Reshaping a minibinder against a bacterial nucleotidyl transferase domain

Our target was a bacterial protein containing a polymerase nucleotidyl transferase domain. The site was a largely helical surface bordered by strands and loops, and the binder was a helical protein of 80 residues. Nothing was measured at the bench: every structure and outcome here came from computational prediction.

The target sequence: MDWLTSEEIKAIGDFKKGVSHGLGENLKRLRLFGSKARGDYERESDLDVLVLVSERSYKIDRQITDVSADVMCEYLVRVSPFILTEEQYNMLKSLERRIIRDIEEEGVDL

The starting binder: SPERRERLIALFRRAMAKFKRVSPRLEPLIERAFASPSDIEQAKAIFSQLLLFSQYSEDVPPGPVEDRAERAFEEVLESQ

Backbone model:
Amino acid sequence: MDWLTSEEIKAIGDFKKGVSHGLGENLKRLRLFGSKARGDYERESDLDVLVLVSERSYKIDRQITDVSADVMCEYLVRVSPFILTEEQYNMLKSLERRIIRDIEEEGVDL
Amino acid sequence: SPERRERLIALFRRAMAKFKRVSPRLEPLIERAFASPSDIEQAKAIFSQLLLFSQYSEDVPPGPVEDRAERAFEEVLESQ
């Protein structure tokens, strides 16, 4: 990940800390994917991050987006969470959705 | 700082442009929220709501969760 800026590296680190703290054992996986994981990025591309959880609710989703907002305000870096339960992930995978292939083939675990 | 605030608003507006369902209804509310001085905590709350709404537009069908997000966004704006 040598192509990421120092602000992006810090943002990813603080996003991981905040989500891990807020969700505890509900958090199953954090994985960077998309153009920034590939190194094929545009100047204003988001950091796309899979947030795999055991359960979702409005409150849980809000906890994650609050961390994204904190990181954005601190580093001026957009972290775009893609939130799925394990069940949703497996369903999309069984449907052979391109986004799951991108995550699995090109993603980087955080 | 005023420069940092302007950069945040610009990033926020670009994020909104990605979600056609959101932009027409929320644009005047977003304009009002960032038109006058507001504390950084309110800006974060608004941005978090837009990120939340983006989750519903990409991978979750429209429905009760999306409506709740819109109501929560309006509540943040009105609690100024």
């Amino acid at each position: 990940m040598d192509w990421l800026t120092s602000e992006e590296i810090k943002a990813i680190g603080d996003f991981k800390k905040g989500v891990s703290h807020g969700l505890g054992e509900n958090l199953k996986r954090l994985r960077l994917f998309g153009s920034k994981a590939r190194g094929d990025y545009e100047r204003e591309s988001d950091l796309d991050v899979l947030v795999l959880v055991s359960e979702r609710s409005y409150k849980i989703d809000r906890q994650i987006t609050d961390v994204s907002a904190d990181v954005m305000c601190e580093y001026l870096v957009r972290v775009s969470p893609f939130i799925l339960t394990e069940e949703q992930y497996n369903m999309l995978k069984s449907l052979e959705r391109r986004i799951i292939r991108d995550i699995e083939e090109e993603g980087v675990d955080l | 700082s005023p420069e940092r605030r302007e950069r945040l608003i610009a990033l926020f507006r670009r994020a909104m442009a990605k979600f056609k369902r959101v932009s027409p209804r929320l644009e005047p509310l977003i304009e009002r929220a960032f038109a006058s001085p507001s504390d950084i905590e309110q800006a974060k709350a608004i941005f978090s709501q837009l990120l939340l709404f983006s989750q519903y537009s990409e991978d979750v069908p429209p429905g009760p969760v999306e409506d709740r997000a819109e109501r929560a966004f309006e509540e943040v704006l009105e609690s100024q």

At the start, the binder's first helix lay against target Met72, Cys73 and Leu76, while its third ran past target Tyr58, Thr65 and Ala69. Every replacement was made in the binder, and each design was compared with the template, meaning the best design up to that point.

1. Arginine 14 to leucine, with glutamine 49 to methionine, scored about level with the template, which stayed. Leu14 gave up a salt bridge to target Glu44 but also removed a positive charge near target Arg78, while Met49 settled against target Arg62. Gains and losses may have cancelled.

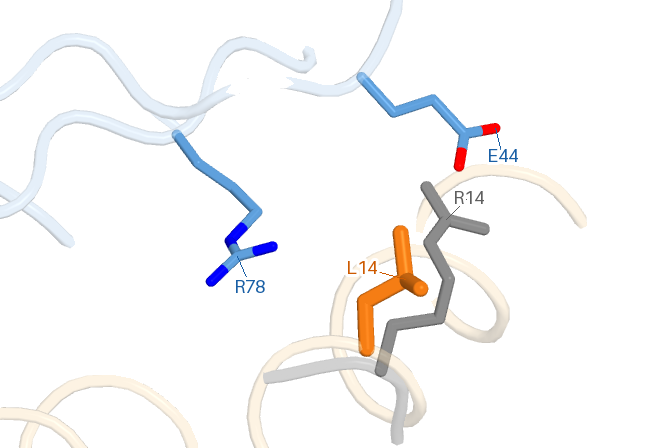
Arginine 14 to leucine near target Glu44 and Arg78, with the old side chain gray, the new one orange and target residues blue. Here and below, any dashes link polar atoms that lie close in one sampled model; the description keeps to bonds found in a majority of the models.

2. With alanine 15 to glutamine and alanine 17 to glutamate, the design was predicted to bind more tightly, and it became the template. Ala15 had hardly reached target Arg78, whereas the longer glutamine hydrogen-bonded to it. Binder Arg14 also gained a salt bridge to target Asp46. Glu17 made no lasting contact, so Gln15 seemed the likelier contributor.

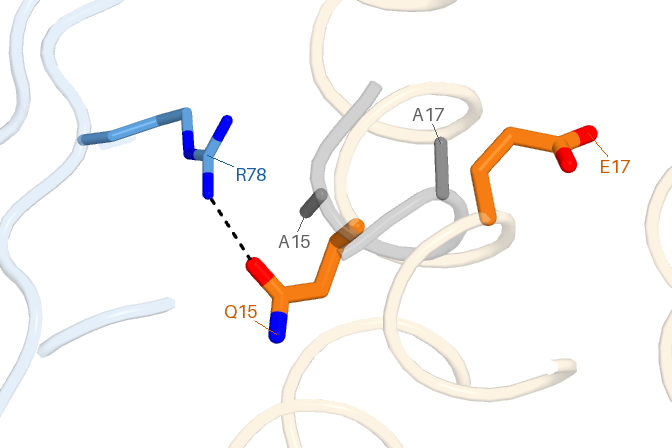
Alanine 15 to glutamine and alanine 17 to glutamate, with target Arg78.

3. Arginine 7 to phenylalanine, glutamine 15 to tryptophan, serine 48 to histidine and tyrosine 56 to asparagine were together expected to reduce affinity greatly. The model could not place this binder reliably. In the template, little Ser48 hydrogen-bonded to target Arg62, Thr65 and Asp66, and a ring might not fit there, though any of the four replacements could have contributed.

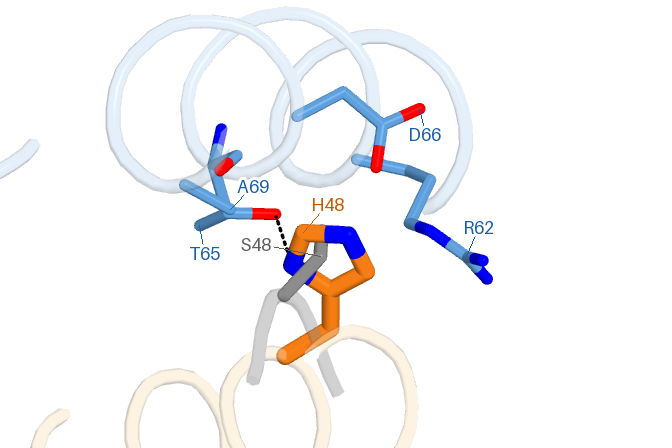
Serine 48 to histidine among target Arg62, Thr65, Asp66 and Ala69.

4. Arginine 4 to lysine, phenylalanine 47 to aspartate, alanine 72 to phenylalanine and glutamate 78 to alanine gave a design far superior by the score, and all four were carried forward. Phe47 had rested on target Ala69 and Met72; aspartate kept the first contact and formed a salt bridge with target Arg78. That charge pairing was a plausible cause, though it was not tested alone. Lys4 preserved the old hydrogen bonds to the target backbone, and binder positions 72 and 78 stayed off the interface.

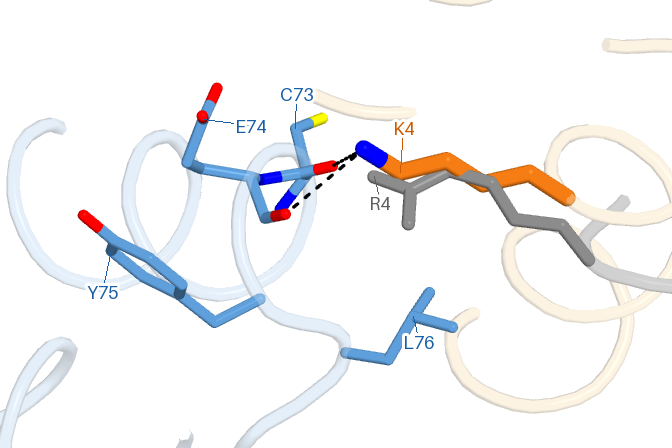
Arginine 4 to lysine beside target Cys73, Glu74, Tyr75 and Leu76.

5. Leucine 8 to tyrosine, leucine 11 to tyrosine, aspartate 47 to arginine and glutamine 55 to lysine scored far below the template. No dependable complex emerged. The tyrosines may have crowded target Met72 and Leu76, where both leucines had sat, and Arg47 would have brought a like charge toward target Arg78.

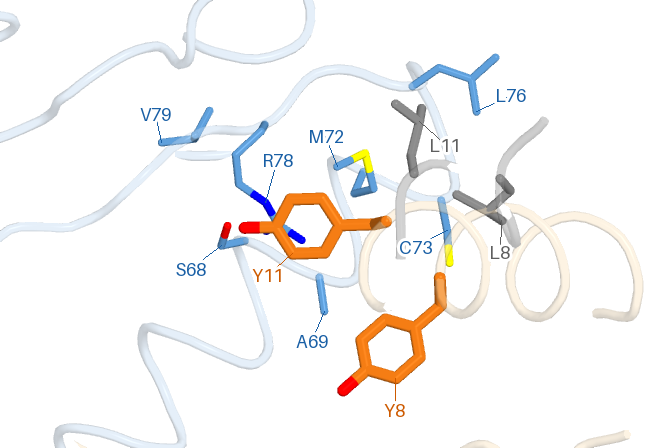
Leucine 8 to tyrosine and leucine 11 to tyrosine, overlaid on the template's pose, near target Met72, Cys73 and Leu76.

6. Arginine 7 to glutamine, leucine 8 to isoleucine and leucine 29 to isoleucine left predicted affinity essentially unchanged, so the template remained. Gln7 still lay on target Leu76, suggesting that this contact needed no charge. Ile8 kept target Cys73 but let go of Met72 and Leu76, and binder position 29 lay away from the target.

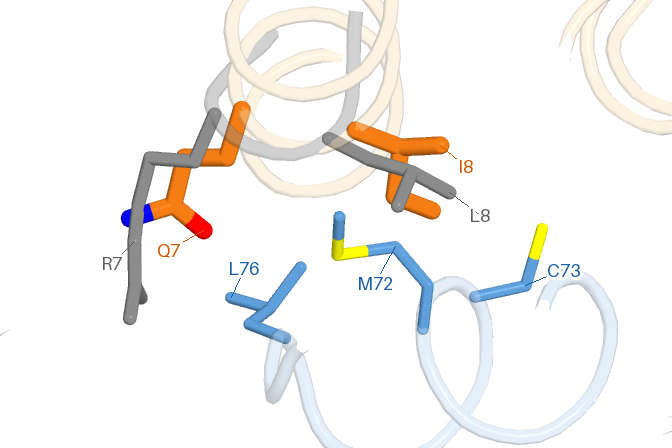
Leucine 8 to isoleucine and arginine 7 to glutamine, with target Met72, Cys73 and Leu76.

7. Aspartate 47 to methionine, serine 48 to lysine and glutamine 55 to isoleucine were expected to hurt badly. The salt bridge to target Arg78 went, as did the hydrogen bonds of Ser48 and those from Gln55 to the target backbone at Pro81 and Ile83. Lys48 found target Asp70 and the other two made new packing contacts, but these apparently could not make up the loss.

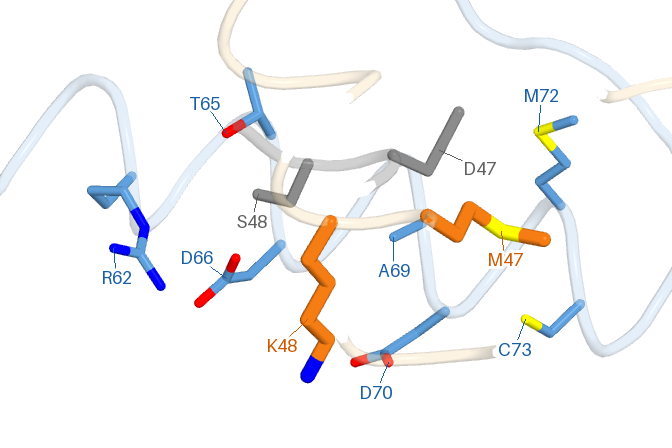
Serine 48 to lysine and aspartate 47 to methionine, along target Thr65, Asp66, Asp70 and Met72.

8. Valine 22 to lysine, with isoleucine 40 to leucine, scored much like the template and was not adopted. Leu40 made fuller contact with target Cys73, while binder Lys4 lost its hydrogen bond to that residue's backbone, perhaps an even trade. Binder position 22 remained outside the interface.

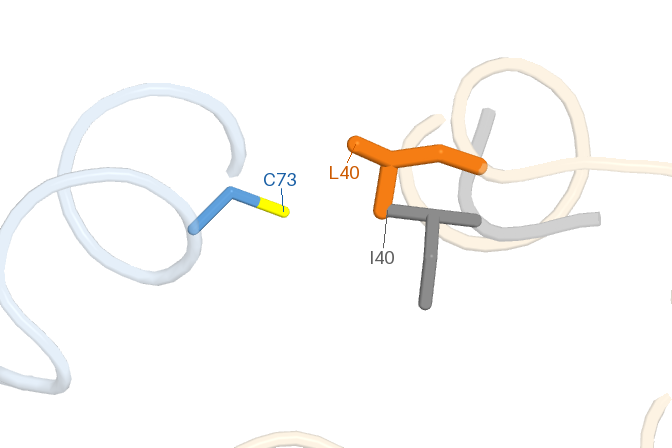
Isoleucine 40 to leucine beside target Cys73.

9. After serine 48 to glutamine, glutamine 49 to phenylalanine and glutamine 55 to arginine, the design was predicted to bind far more weakly. Its position on the target was uncertain. All three original residues had made hydrogen bonds, Gln49 with target Tyr58 and Arg62, and their larger successors may have disrupted that network.

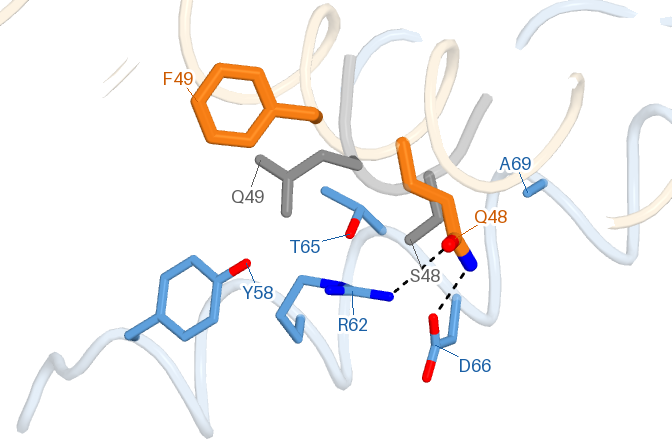
Serine 48 to glutamine and glutamine 49 to phenylalanine, near target Tyr58, Arg62, Thr65 and Asp66.

10. Leucine 8 to glutamine, leucine 11 to lysine, lysine 44 to alanine and leucine 51 to tyrosine proved far inferior by the score. The model offered no trustworthy arrangement. Polar side chains probably suited the greasy patch at target Met72 and Leu76 poorly, and alanine could not keep the salt bridge to target Asp70. Tyr51 also added bulk where leucine had met target Thr65 and Arg78.

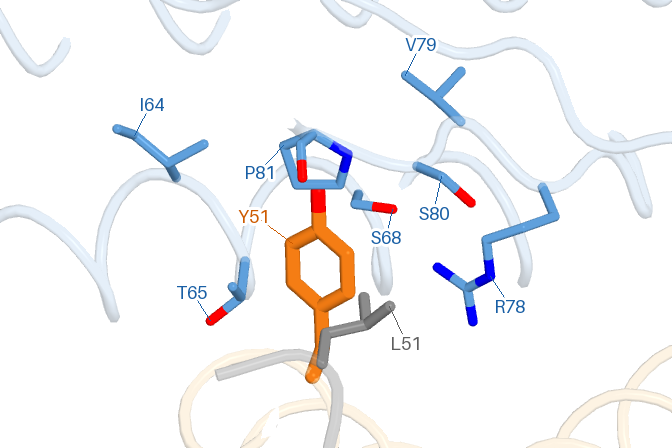
Leucine 51 to tyrosine, overlaid on the template's pose, near target Thr65, Ser68, Arg78 and Pro81.

11. Leucine 11 to alanine, with glutamine 49 to serine, was expected to reduce affinity sharply. Alanine still touched target Met72 but fell short of Leu76, and serine kept a hydrogen bond to target Arg62 while losing Tyr58. Binder Arg14 also parted from target Glu44. Thinner cover over the hydrophobic patch was one reasonable explanation.

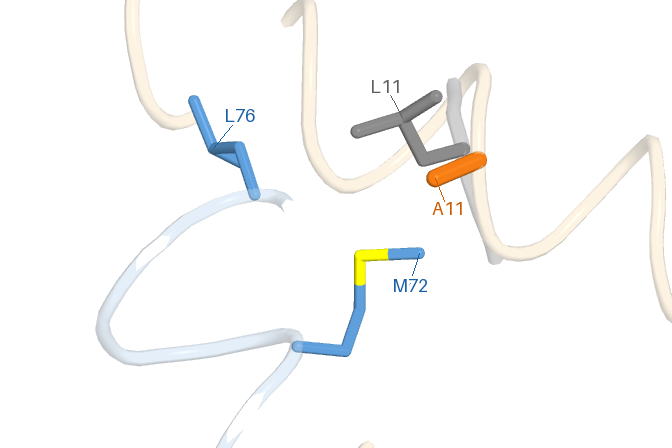
Leucine 11 to alanine, with target Met72 and Leu76.

12. Leucine 8 to isoleucine, glutamine 49 to alanine and aspartate 59 to glutamate were expected to enhance affinity, and this design became the template. Glutamate, one carbon longer, formed a salt bridge with target Arg56 that aspartate had not made, and binder Tyr56 engaged target Tyr58 and Asp61. Ile8 and Ala49 both shed contacts, so the new bridge looked the likeliest benefit, and Gln49's hydrogen bonds seemed dispensable.

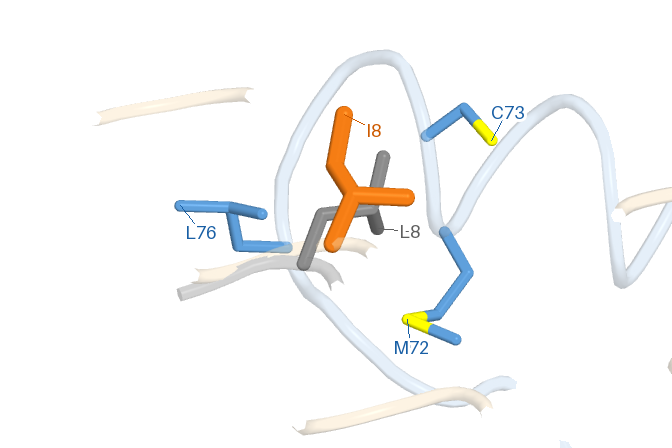
Leucine 8 to isoleucine, with target Met72, Cys73 and Leu76.

13. Isoleucine 40 to leucine, with leucine 52 to phenylalanine, fell far below the template in score. Phe52 met the same target residues as leucine, Tyr58, Asp61 and Arg62, but binder Ala45 lost its backbone hydrogen bond to that arginine, and Leu40 left target Cys73. Since Leu40 had been tolerated in design 8, suspicion fell on the ring.

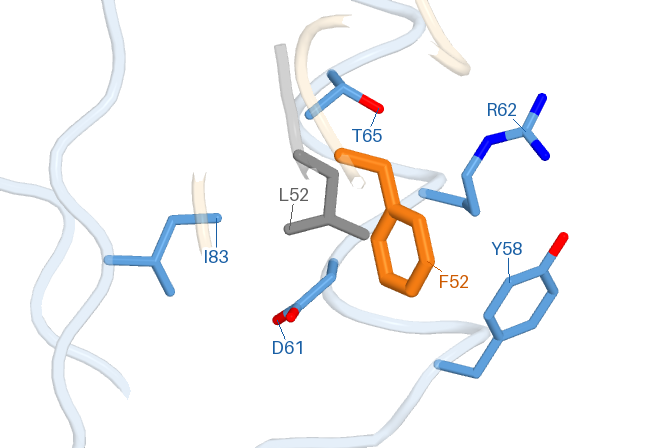
Leucine 52 to phenylalanine among target Tyr58, Asp61, Arg62 and Thr65.

14. Arginine 14 to lysine, with leucine 52 to phenylalanine, was predicted to bind much more weakly. Phe52 kept leucine's partners, but Lys14 dropped the salt bridge to target Glu44, and binder Lys18 lost its own to target Asp46. The fourth helix gained contacts with target Tyr58 and Arg62, hinting that the binder had shifted.

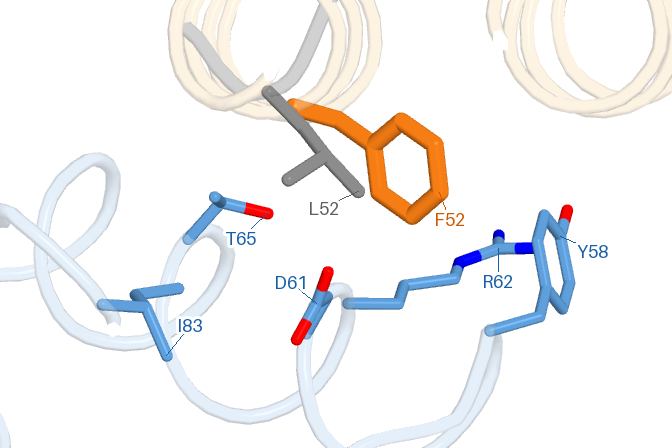
Leucine 52 to phenylalanine, with target Tyr58, Asp61, Arg62 and Ile83.

15. Arginine 7 to methionine, lysine 18 to arginine, alanine 49 to serine and arginine 68 to glutamine were expected to hurt considerably. Met7 stayed on target Leu76, and Ser49 gained a hydrogen bond to target Arg62. However, Arg18 only grazed target Asp46, and Gln68 left target Tyr58. Those losses at opposite ends of the interface may have dominated.

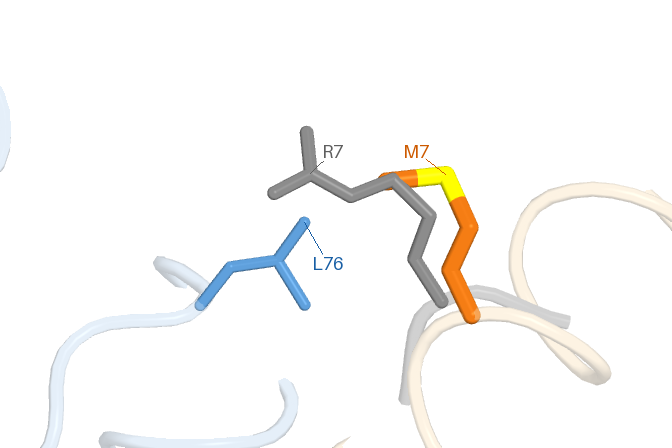
Arginine 7 to methionine beside target Leu76.

16. Leucine 52 to phenylalanine, with serine 57 to leucine, was far inferior by the score. Phe52 retained the usual neighbors, and binder position 57 made no stable contact before or after. Farther away, the first helix lost its hold on target Cys73 and Glu74, as though the extra bulk had tilted the binder.

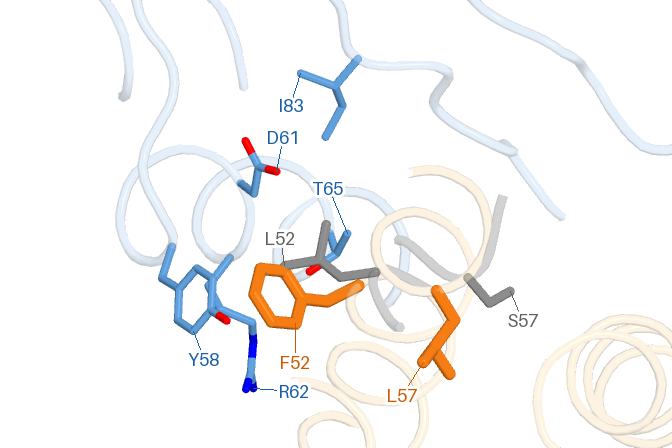
Leucine 52 to phenylalanine near target Tyr58, Asp61 and Arg62.

17. For serine 48 to aspartate with glutamine 55 to phenylalanine, the prediction was much weaker binding. No convincing placement was found. Aspartate would have put a negative charge beside target Asp66, and a phenylalanine side chain could not hydrogen-bond to the backbone of target Ile83.

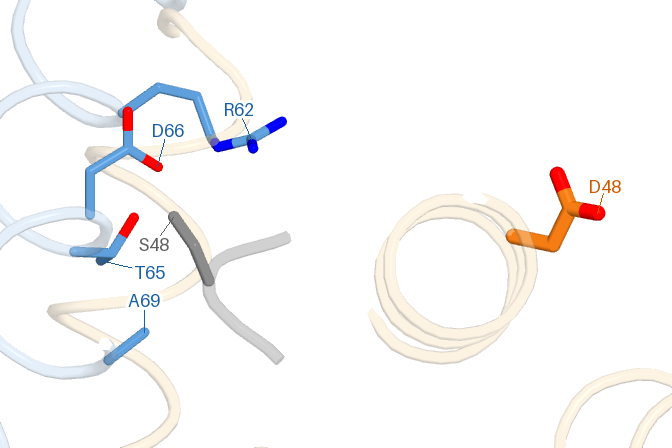
Serine 48 to aspartate, overlaid on the template's pose, among target Arg62, Thr65, Asp66 and Ala69.

18. Glutamine 15 to aspartate, with aspartate 47 to asparagine, scored far below the template. Gln15 by then only brushed target Arg78; Asp15 formed a salt bridge with it, while neutral Asn47 gave one up. Binder Leu51 lost that arginine too, and binder Arg14 now sat near its like charge. Where the acid came from apparently mattered.

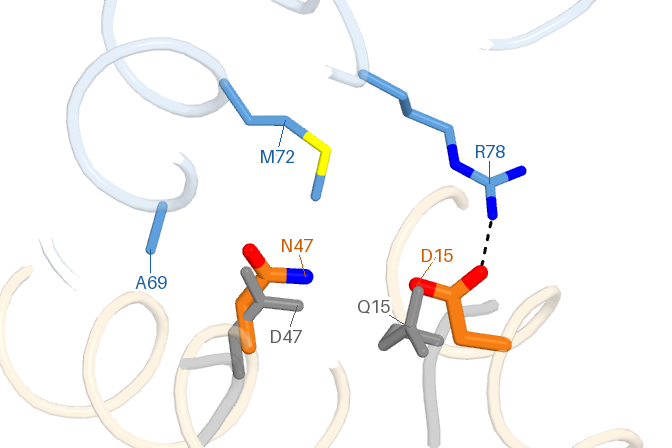
Aspartate 47 to asparagine and glutamine 15 to aspartate, with target Ala69, Met72 and Arg78.

19. Leucine 52 to phenylalanine, with glycine 63 to glutamate, was expected to reduce affinity. Glu63 stayed clear of the target and Phe52 gained no partner, while binder Glu59 lost target Arg56 and binder Tyr56 lost target Tyr58. Phe52 was never tried alone, but its four poorer designs suggested that leucine fitted better.

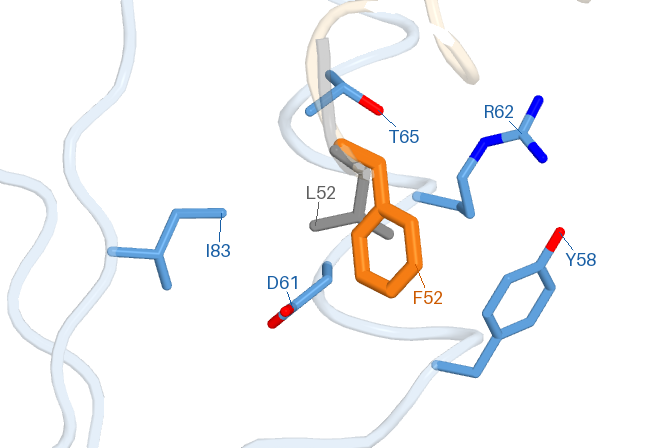
Leucine 52 to phenylalanine against target Tyr58, Asp61, Arg62 and Thr65.

The best overall was design 12, which also carried the replacements from designs 2 and 4. It had a confidently modelled interface and was predicted to bind far more tightly than the start.

Its sequence: SPEKRERIIALFRRQMEKFKRVSPRLEPLIERAFASPSDIEQAKAIDSALLLFSQYSEEVPPGPVEDRAERFFEEVLASQ

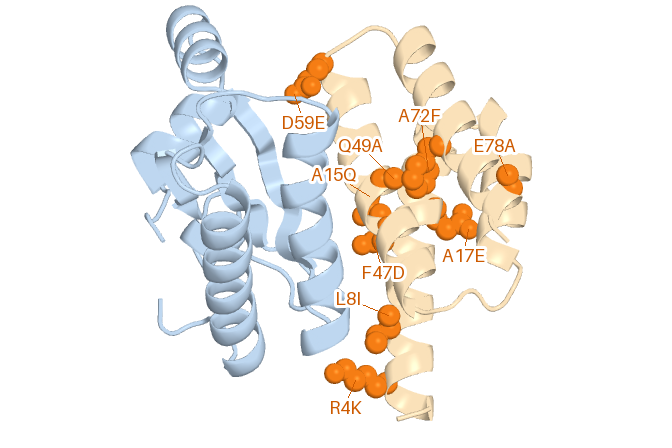
The final complex, with the target pale blue, the binder pale orange and side chains that differ from the start as orange spheres.

So what did this target want? Replacements always came in groups, so these preferences were inferences. On the binder's first helix, the predictions favored aliphatic residues at positions 8 and 11 over target Met72, Cys73 and Leu76. On the third, they favored a small serine at 48, leucines at 51 and 52, and glutamine at 55 to meet the target backbone.

They also favored matched charges: binder Asp47 with target Arg78, Glu59 with target Arg56, Lys44 with target Asp70 and Lys18 with target Asp46. Binder positions 7 and 49 tolerated some variation. The predictions argued against enlarging Ser48, abandoning Gln55 or the charge at 47, shrinking Leu11, and putting aromatic rings in place of the interface leucines.